# Mutating a minibinder against an HxlR family regulator

A tryptophan stands on one helix of our binding site, with a leucine and a glutamate among its close neighbours. It belongs to our target, an HxlR family transcriptional regulator from Actinomycetes, and facing it was a helical minibinder of 75 residues. Every structure and every effect on binding here was computed, not measured.

The target: MTQLGQYTCGLDAAFAVVDGKWKPLILWELQEGPKRFNALHRSLPGVSQKMLTQHLKELQRHGVVHRESYHEVPPRVEYSMTPVGRELLDALEPLGDWATKHIALICEGEAS

The starting binder: SELARRLRGLSRRRKALVGYAGAWAIMKAKREAIREVRRRLGRDSPEARRAVREVRRIFRAALAIFLEFYDRYLS

This is the structural model for those sequences.
Amino acid sequence: MTQLGQYTCGLDAAFAVVDGKWKPLILWELQEGPKRFNALHRSLPGVSQKMLTQHLKELQRHGVVHRESYHEVPPRVEYSMTPVGRELLDALEPLGDWATKHIALICEGEAS
Amino acid sequence: SELARRLRGLSRRRKALVGYAGAWAIMKAKREAIREVRRRLGRDSPEARRAVREVRRIFRAALAIFLEFYDRYLS
Repeated sequence: MTQLGQYTCGLDAAFAVVDGKWKPLILWELQEGPKRFNALHRSLPGVSQKMLTQHLKELQRHGVVHRESYHEVPPRVEYSMTPVGRELLDALEPLGDWATKHIALICEGEAS
Repeated sequence: SELARRLRGLSRRRKALVGYAGAWAIMKAKREAIREVRRRLGRDSPEARRAVREVRRIFRAALAIFLEFYDRYLS
């Protein structure tokens, strides 16, 4: 994985989504359809513009988010989920169901 | 509280999984609510658009509460 190293792959995106506060939420917002930056920012309480920008760039590098600039005046920019991103989110849904179902065991972890 | 102490003591991976579960539950509920509104009121009706805006407002508030929880216990 890391030693393939100079290229970002979909597996890196999957782990980053699970291991992040904002990236899962961004992907879930985009499942509704394309959104402008300010619409995403309004939907995610407390995220800074800097942090949202950074996460969107990372999701683009992973191939799960697409940024489109429409040639209008002023320019319109939208973010959308790619087909790969849709497949990733679909693959992650059972993980969410599993984690919710077994939340008590996950929270007990080290107890016994 | 006991729950708070248990959550703060979780490994990074377990915290991530708990955080993912919470985010998933909220966003799944929002998606299902929007689908139901559109089924009942018609996808593009003015009534449906108003109801969807209200669903989004409600779930944005729920998300804010969850993110405070996330910052306190899972970060």

Each trial mutated the best design so far and was compared with it.

## Trial 1: K30N and A64L

We began on the binder's second helix, where K30 formed salt bridges with the target's E29 and E32, and its third, where A64 rested on the target's P45. Set against the starting design, the double mutant was predicted to bind far worse. L64 still reached P45, but N30 only grazed the target's W28. The lost charge pairing was a plausible cause, though the mutations were not tested separately.

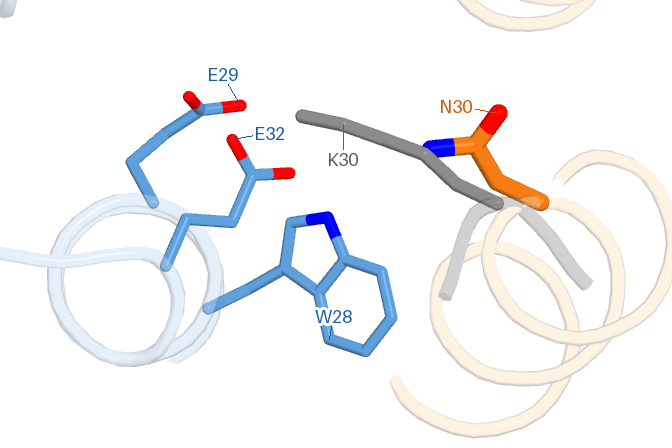
K30N beside the target's W28, E29 and E32, with the old side chain gray, the new one orange and target residues blue. In every panel, a dashed line is a polar contact in that particular model; the text goes by what most predictions agree on, which may be fewer bonds.

## Trial 2: A16P

The binder's A16, early in the second helix, lay against the target's D19. The proline variant was a much weaker binder in the prediction. P16 made no lasting contact, and the binder's R12 lost its salt bridge to D19. Proline lacks a backbone amide hydrogen and may have distorted the helix.

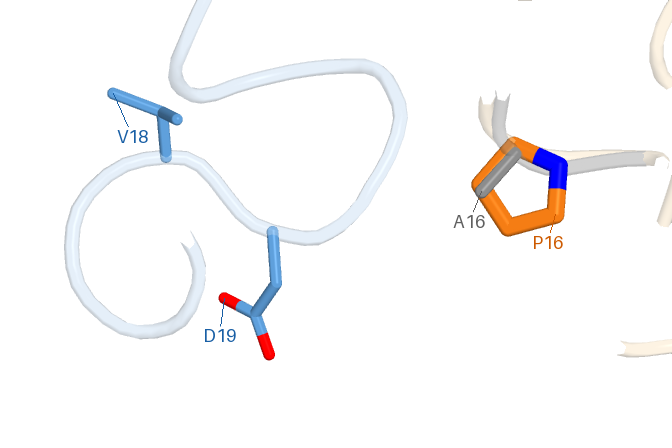
A16P with the target's V18 and D19.

## Trial 3: Y20F

A turn further along, the binder's Y20 touched the target's P24, L95 and G96 and hydrogen-bonded to the backbone of L92. Removing its hydroxyl was probably a wash for binding, and tyrosine stayed. F20 gave up the hydrogen bond but settled against the target's V18, W28, L92, L95 and G96, suggesting that the ring mattered more than the hydroxyl.

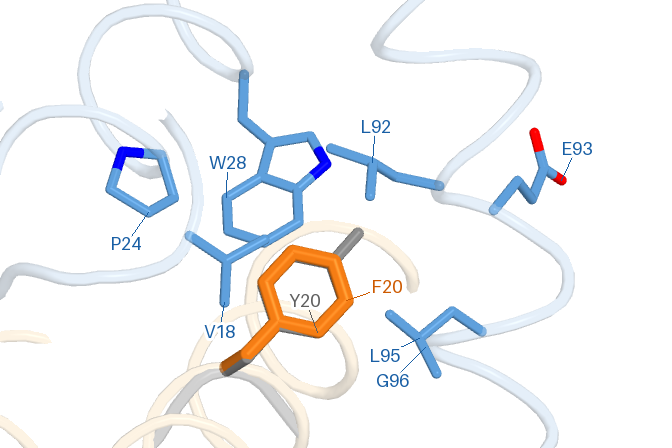
Y20F among the target's V18, P24, W28, L92, L95 and G96.

## Trial 4: K30R

Next, arginine replaced the binder lysine that paired with the target's E29 and E32. Predicted affinity improved, and K30R was carried forward. R30 kept the same partners, so the contacts alone did not explain the gain. Perhaps arginine's broad guanidinium group spanned the glutamates more comfortably.

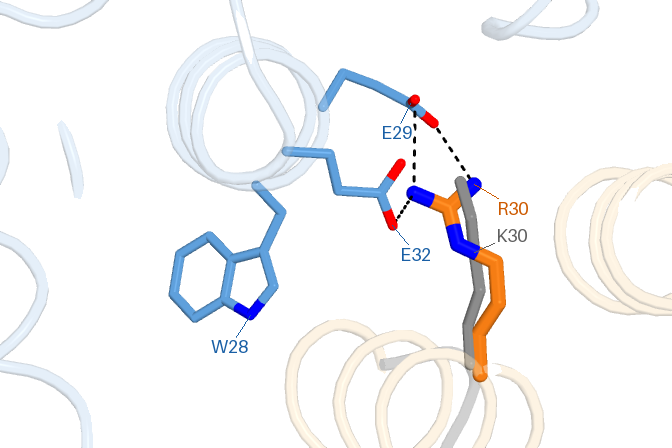
K30R with the target's W28, E29 and E32.

## Trial 5: L17F

In the second helix, the binder's L17 leaned on the target's L95. Phenylalanine here was predicted to be highly detrimental to binding. F17 actually touched more of the target, reaching L95, W98, A99 and I106. But the binder's R12 lost its salt bridge to the target's D19, and R14 its hydrogen bond to the I106 backbone. The rigid ring may have pushed this end of the helix out of place.

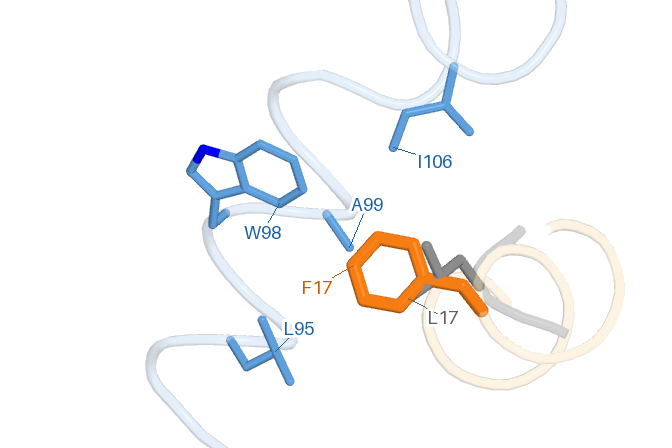
L17F against the target's L95, W98, A99 and I106.

## Trial 6: R30E

This mutation reversed the charge of the binder's R30, the partner of the target's E29 and E32. The complex was expected to form far less readily. The salt bridges vanished, and E30 sat close to the like-charged E29. With no other mutation involved, this was good evidence that the acidic patch favored a positive partner.

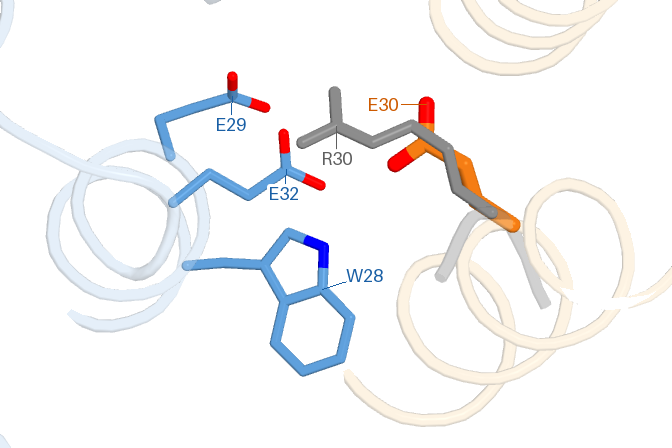
R30E near the target's W28, E29 and E32.

## Trial 7: L67T

Over on the third helix, the binder's L67 nestled against the target's K21, W22 and L25. Compared with the best design so far, the threonine variant showed inferior predicted binding. T67 kept K21 and W22 but missed L25, while the binder's R60 and L63 came off the target's P45. A shorter, more polar side chain probably supported this helix less well.

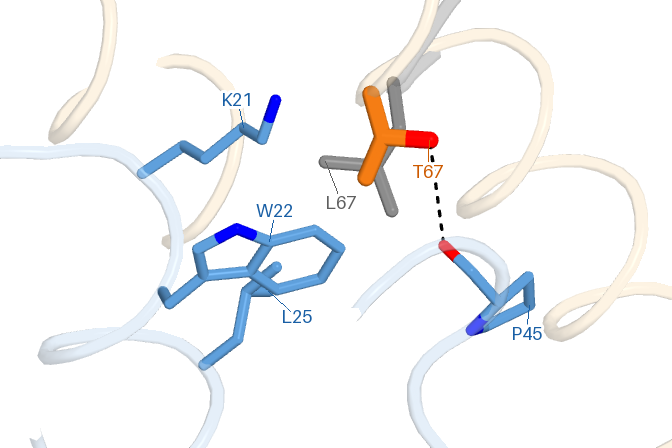
L67T with the target's K21, W22, L25 and P45.

## Trial 8: W24Q

The binder had its own tryptophan, W24, midway along the second helix. It lay against the target's W28, E93, G96 and D97 and hydrogen-bonded to D97. The glutamine variant was modelled as a stronger binder, and W24Q joined K30R.

Q24 still touched W28, E93 and G96, kept the bond to D97 and added one to the E93 backbone. The binder's K28 also gained a salt bridge to E93, although its Y20 lost the bond to the target's L92. A slim amide apparently suited this partly acidic surface better than a bulky ring.

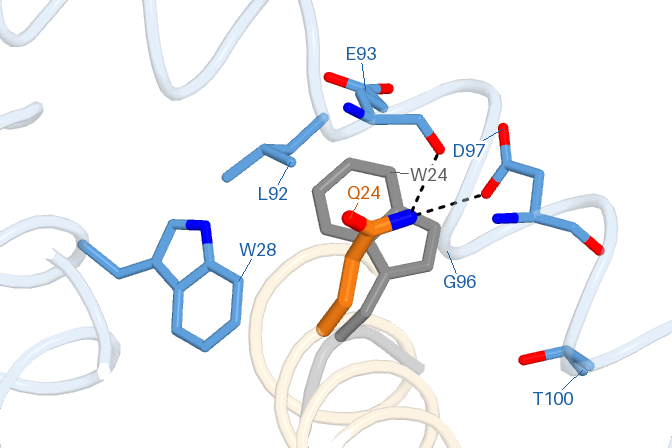
W24Q among the target's W28, E93, G96 and D97.

## Trial 9: R31H

Further along that helix, the binder's R31 hydrogen-bonded to the target's Q31 and formed a salt bridge with E93. Histidine probably made no difference to binding, and arginine stayed. Yet H31 held no consistent contact with the target, so those polar links may have contributed little.

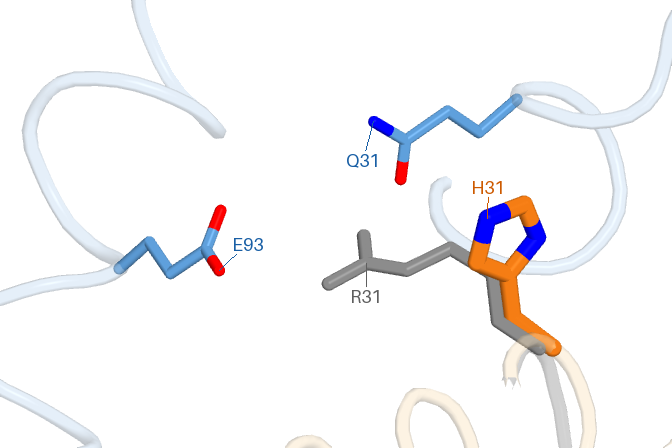
R31H with the target's Q31 and E93.

## Trial 10: R30Y and D71W

Here aromatics replaced the binder's R30, paired with the target's E29 and E32, and D71, on the third helix, paired with the target's K21. Predicted affinity fell sharply. No reliable binding arrangement emerged, leaving no new contacts to read. Neither ring could form a salt bridge, but the blame could not be divided.

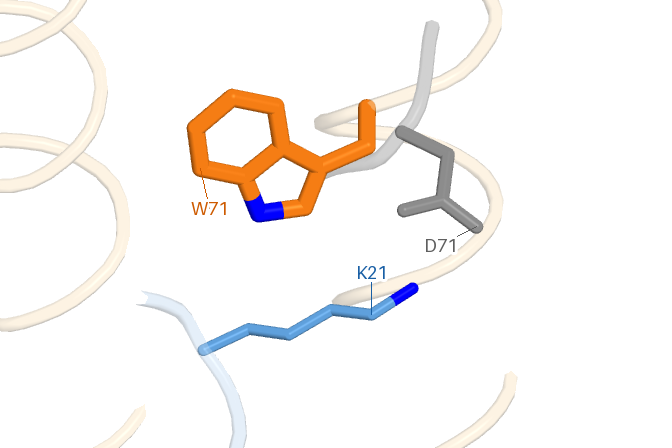
D71W beside the target's K21, with the variant laid onto the earlier design's pose.

## Trial 11: L17Q and R30V

The binder's L17 now touched the target's L95 and A99, while R30 still engaged E29 and E32. Together, glutamine and valine were predicted to be very damaging to binding. The model could not place this variant with confidence. A polar group in a greasy patch, an uncharged one beside the glutamates, or both could have been responsible.

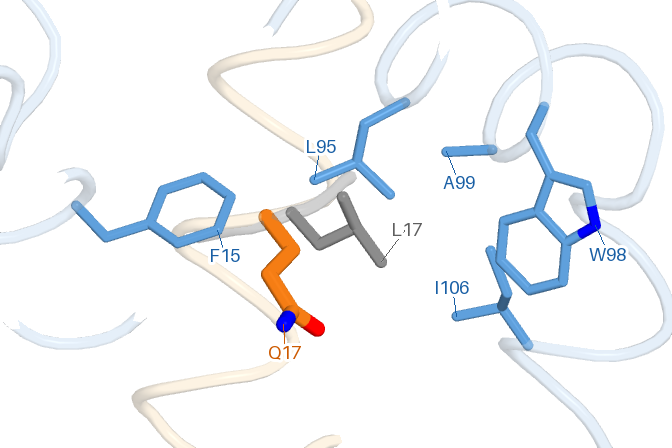
L17Q near the target's F15, L95, W98, A99 and I106, overlaid on the earlier design's pose.

## Trial 12: L17M

This time methionine alone replaced the binder's L17, against the target's L95 and A99. The complex was expected to form about as readily, and leucine stayed. M17 kept A99 and traded L95 for I106. The patch seemed to accept a flexible hydrophobic chain where it had resisted phenylalanine's ring.

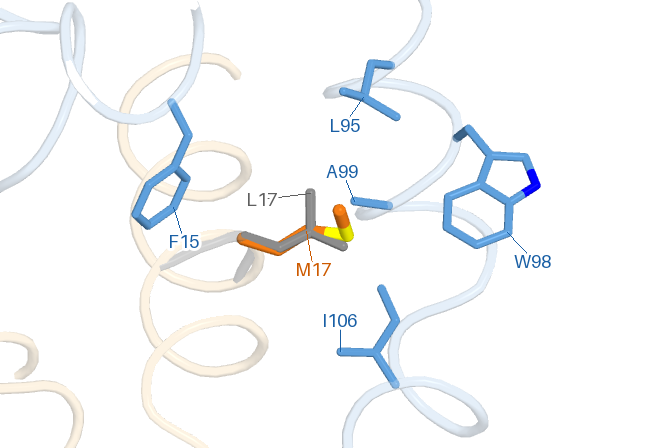
M17 replacing leucine (L17M) near the target's L95, A99 and I106.

## Trial 13: Y20D and L67A

At this stage the binder's Y20 contacted the target's V18, P24 and L92, and its L67 contacted K21, W22, L25 and P45. Set against the best design so far, the double mutant was far inferior in predicted binding. Its position on the target was uncertain. Each mutation removed hydrophobic bulk, and aspartate added a charge among nonpolar residues, so either might have hurt.

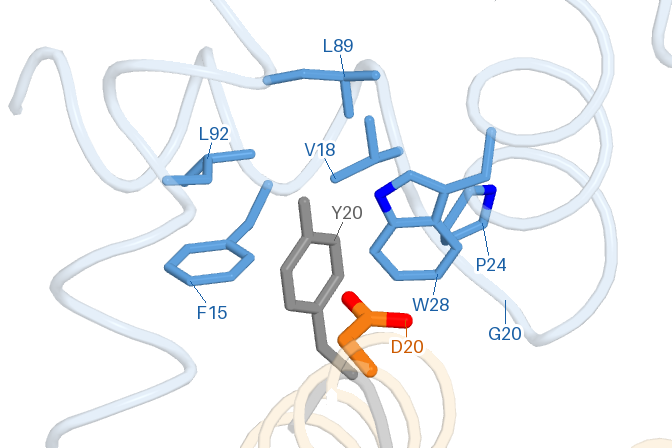
Y20D near the target's V18, P24 and L92, overlaid on the earlier design's pose.

## Trial 14: M27L

On the second helix, the binder's M27 lay across the target's L25, W28 and E29. The leucine variant was essentially no different in modelled binding, and methionine stayed. L27 lost E29 but kept L25 and W28, which suggested that covering those hydrophobic residues was the main job here.

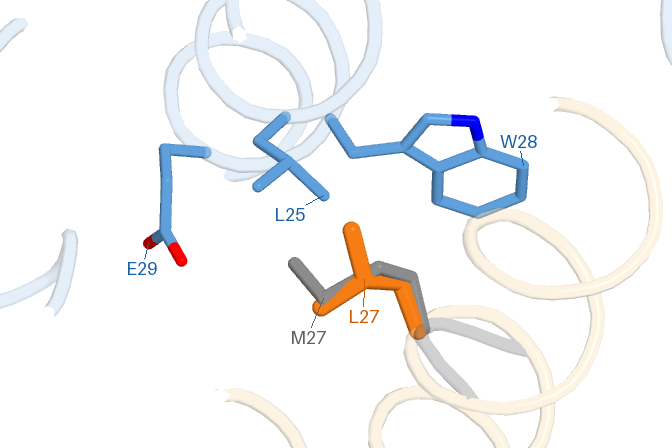
M27L against the target's L25, W28 and E29.

## Trial 15: A21E and Q24K

The binder's A21 sat against the target's G96 and A99, and Q24 touched W28, E93 and G96 while hydrogen-bonding to D97 and the E93 backbone. Putting charges at both positions was predicted to impair binding severely. No dependable pose was found. Glutamate may have crowded alanine's close fit, or lysine may have failed to reproduce the amide's bonds; this trial could not tell us which.

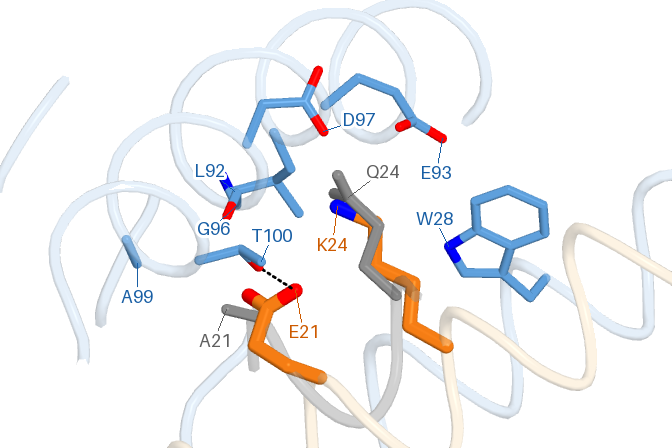
Q24K and A21E with the target's W28, E93, G96, D97 and A99.

## Trial 16: Y20R

Now arginine alone replaced the binder's Y20, which rested on the target's V18, P24 and L92. Computed affinity worsened greatly. R20 made a salt bridge with the target's D19 in place of that packing, and the binder's L17 and L67 lost the target's L95 and L25, respectively. The new charge pair apparently could not make up for an aromatic ring in this hydrophobic pocket.

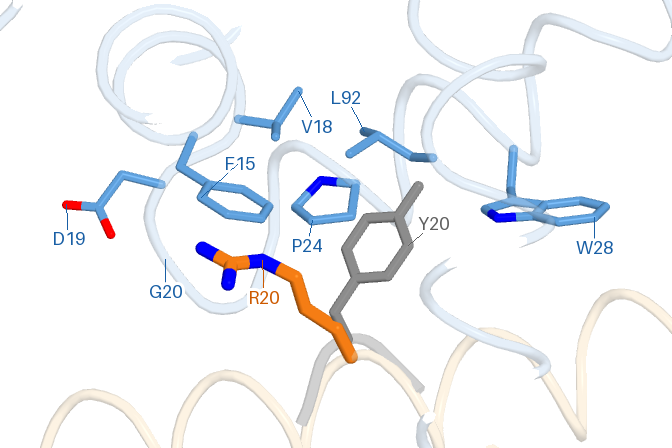
Y20R with the target's V18, D19, P24 and L92.

## Trial 17: V18L and A64F

The binder's V18, on the second helix, touched the target's I103, and A64, on the third, touched P45. Enlarging both was predicted to benefit binding, and the pair was kept. L18 reached I103, I106 and C107, while F64 stayed on P45. The binder's L17 also gained the target's I106, and Y20 gained F15. Fuller hydrophobic packing was a likely reason, but neither mutation could be credited alone.

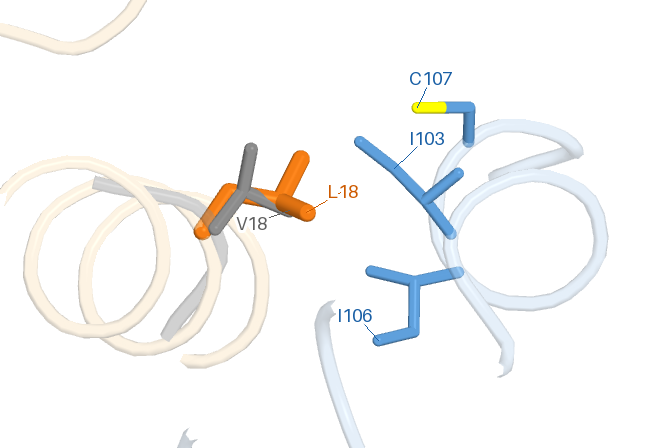
V18L against the target's I103, I106 and C107.

## What the target wants from a binder

The best design overall carried V18L, W24Q, K30R and A64F. It was predicted to bind far better than the start, with a confidently modelled interface.

Its sequence: SELARRLRGLSRRRKALLGYAGAQAIMKARREAIREVRRRLGRDSPEARRAVREVRRIFRAALFIFLEFYDRYLS

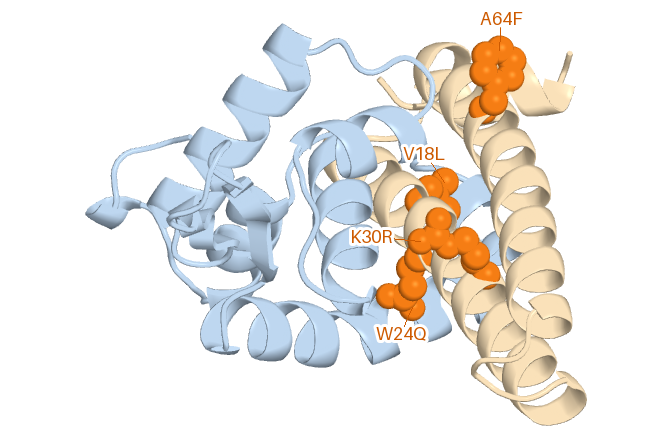
The final complex, with the target pale blue, the binder pale orange and side chains that differ from the start as orange spheres.

The predictions favored a hydrophobic core flanked by well-matched polar groups. On the binder's second helix, that meant an aromatic ring at 20, leucine or methionine at 17, and either of those at 27, against the target's L25 and W28. They preferred glutamine to tryptophan at binder position 24, by the target's E93 and D97, and a positive charge at 30, best as arginine, facing E29 and E32. On the third helix they preferred leucine to threonine at 67. Leucine at 18 and phenylalanine at 64 were supported only as a pair, and position 31 looked forgiving.

They disfavored proline at binder position 16, phenylalanine at 17, arginine at 20 and glutamate at 30. Extra contacts were no guarantee of better predicted binding: a side chain did best when it suited its patch without unsettling its neighbours.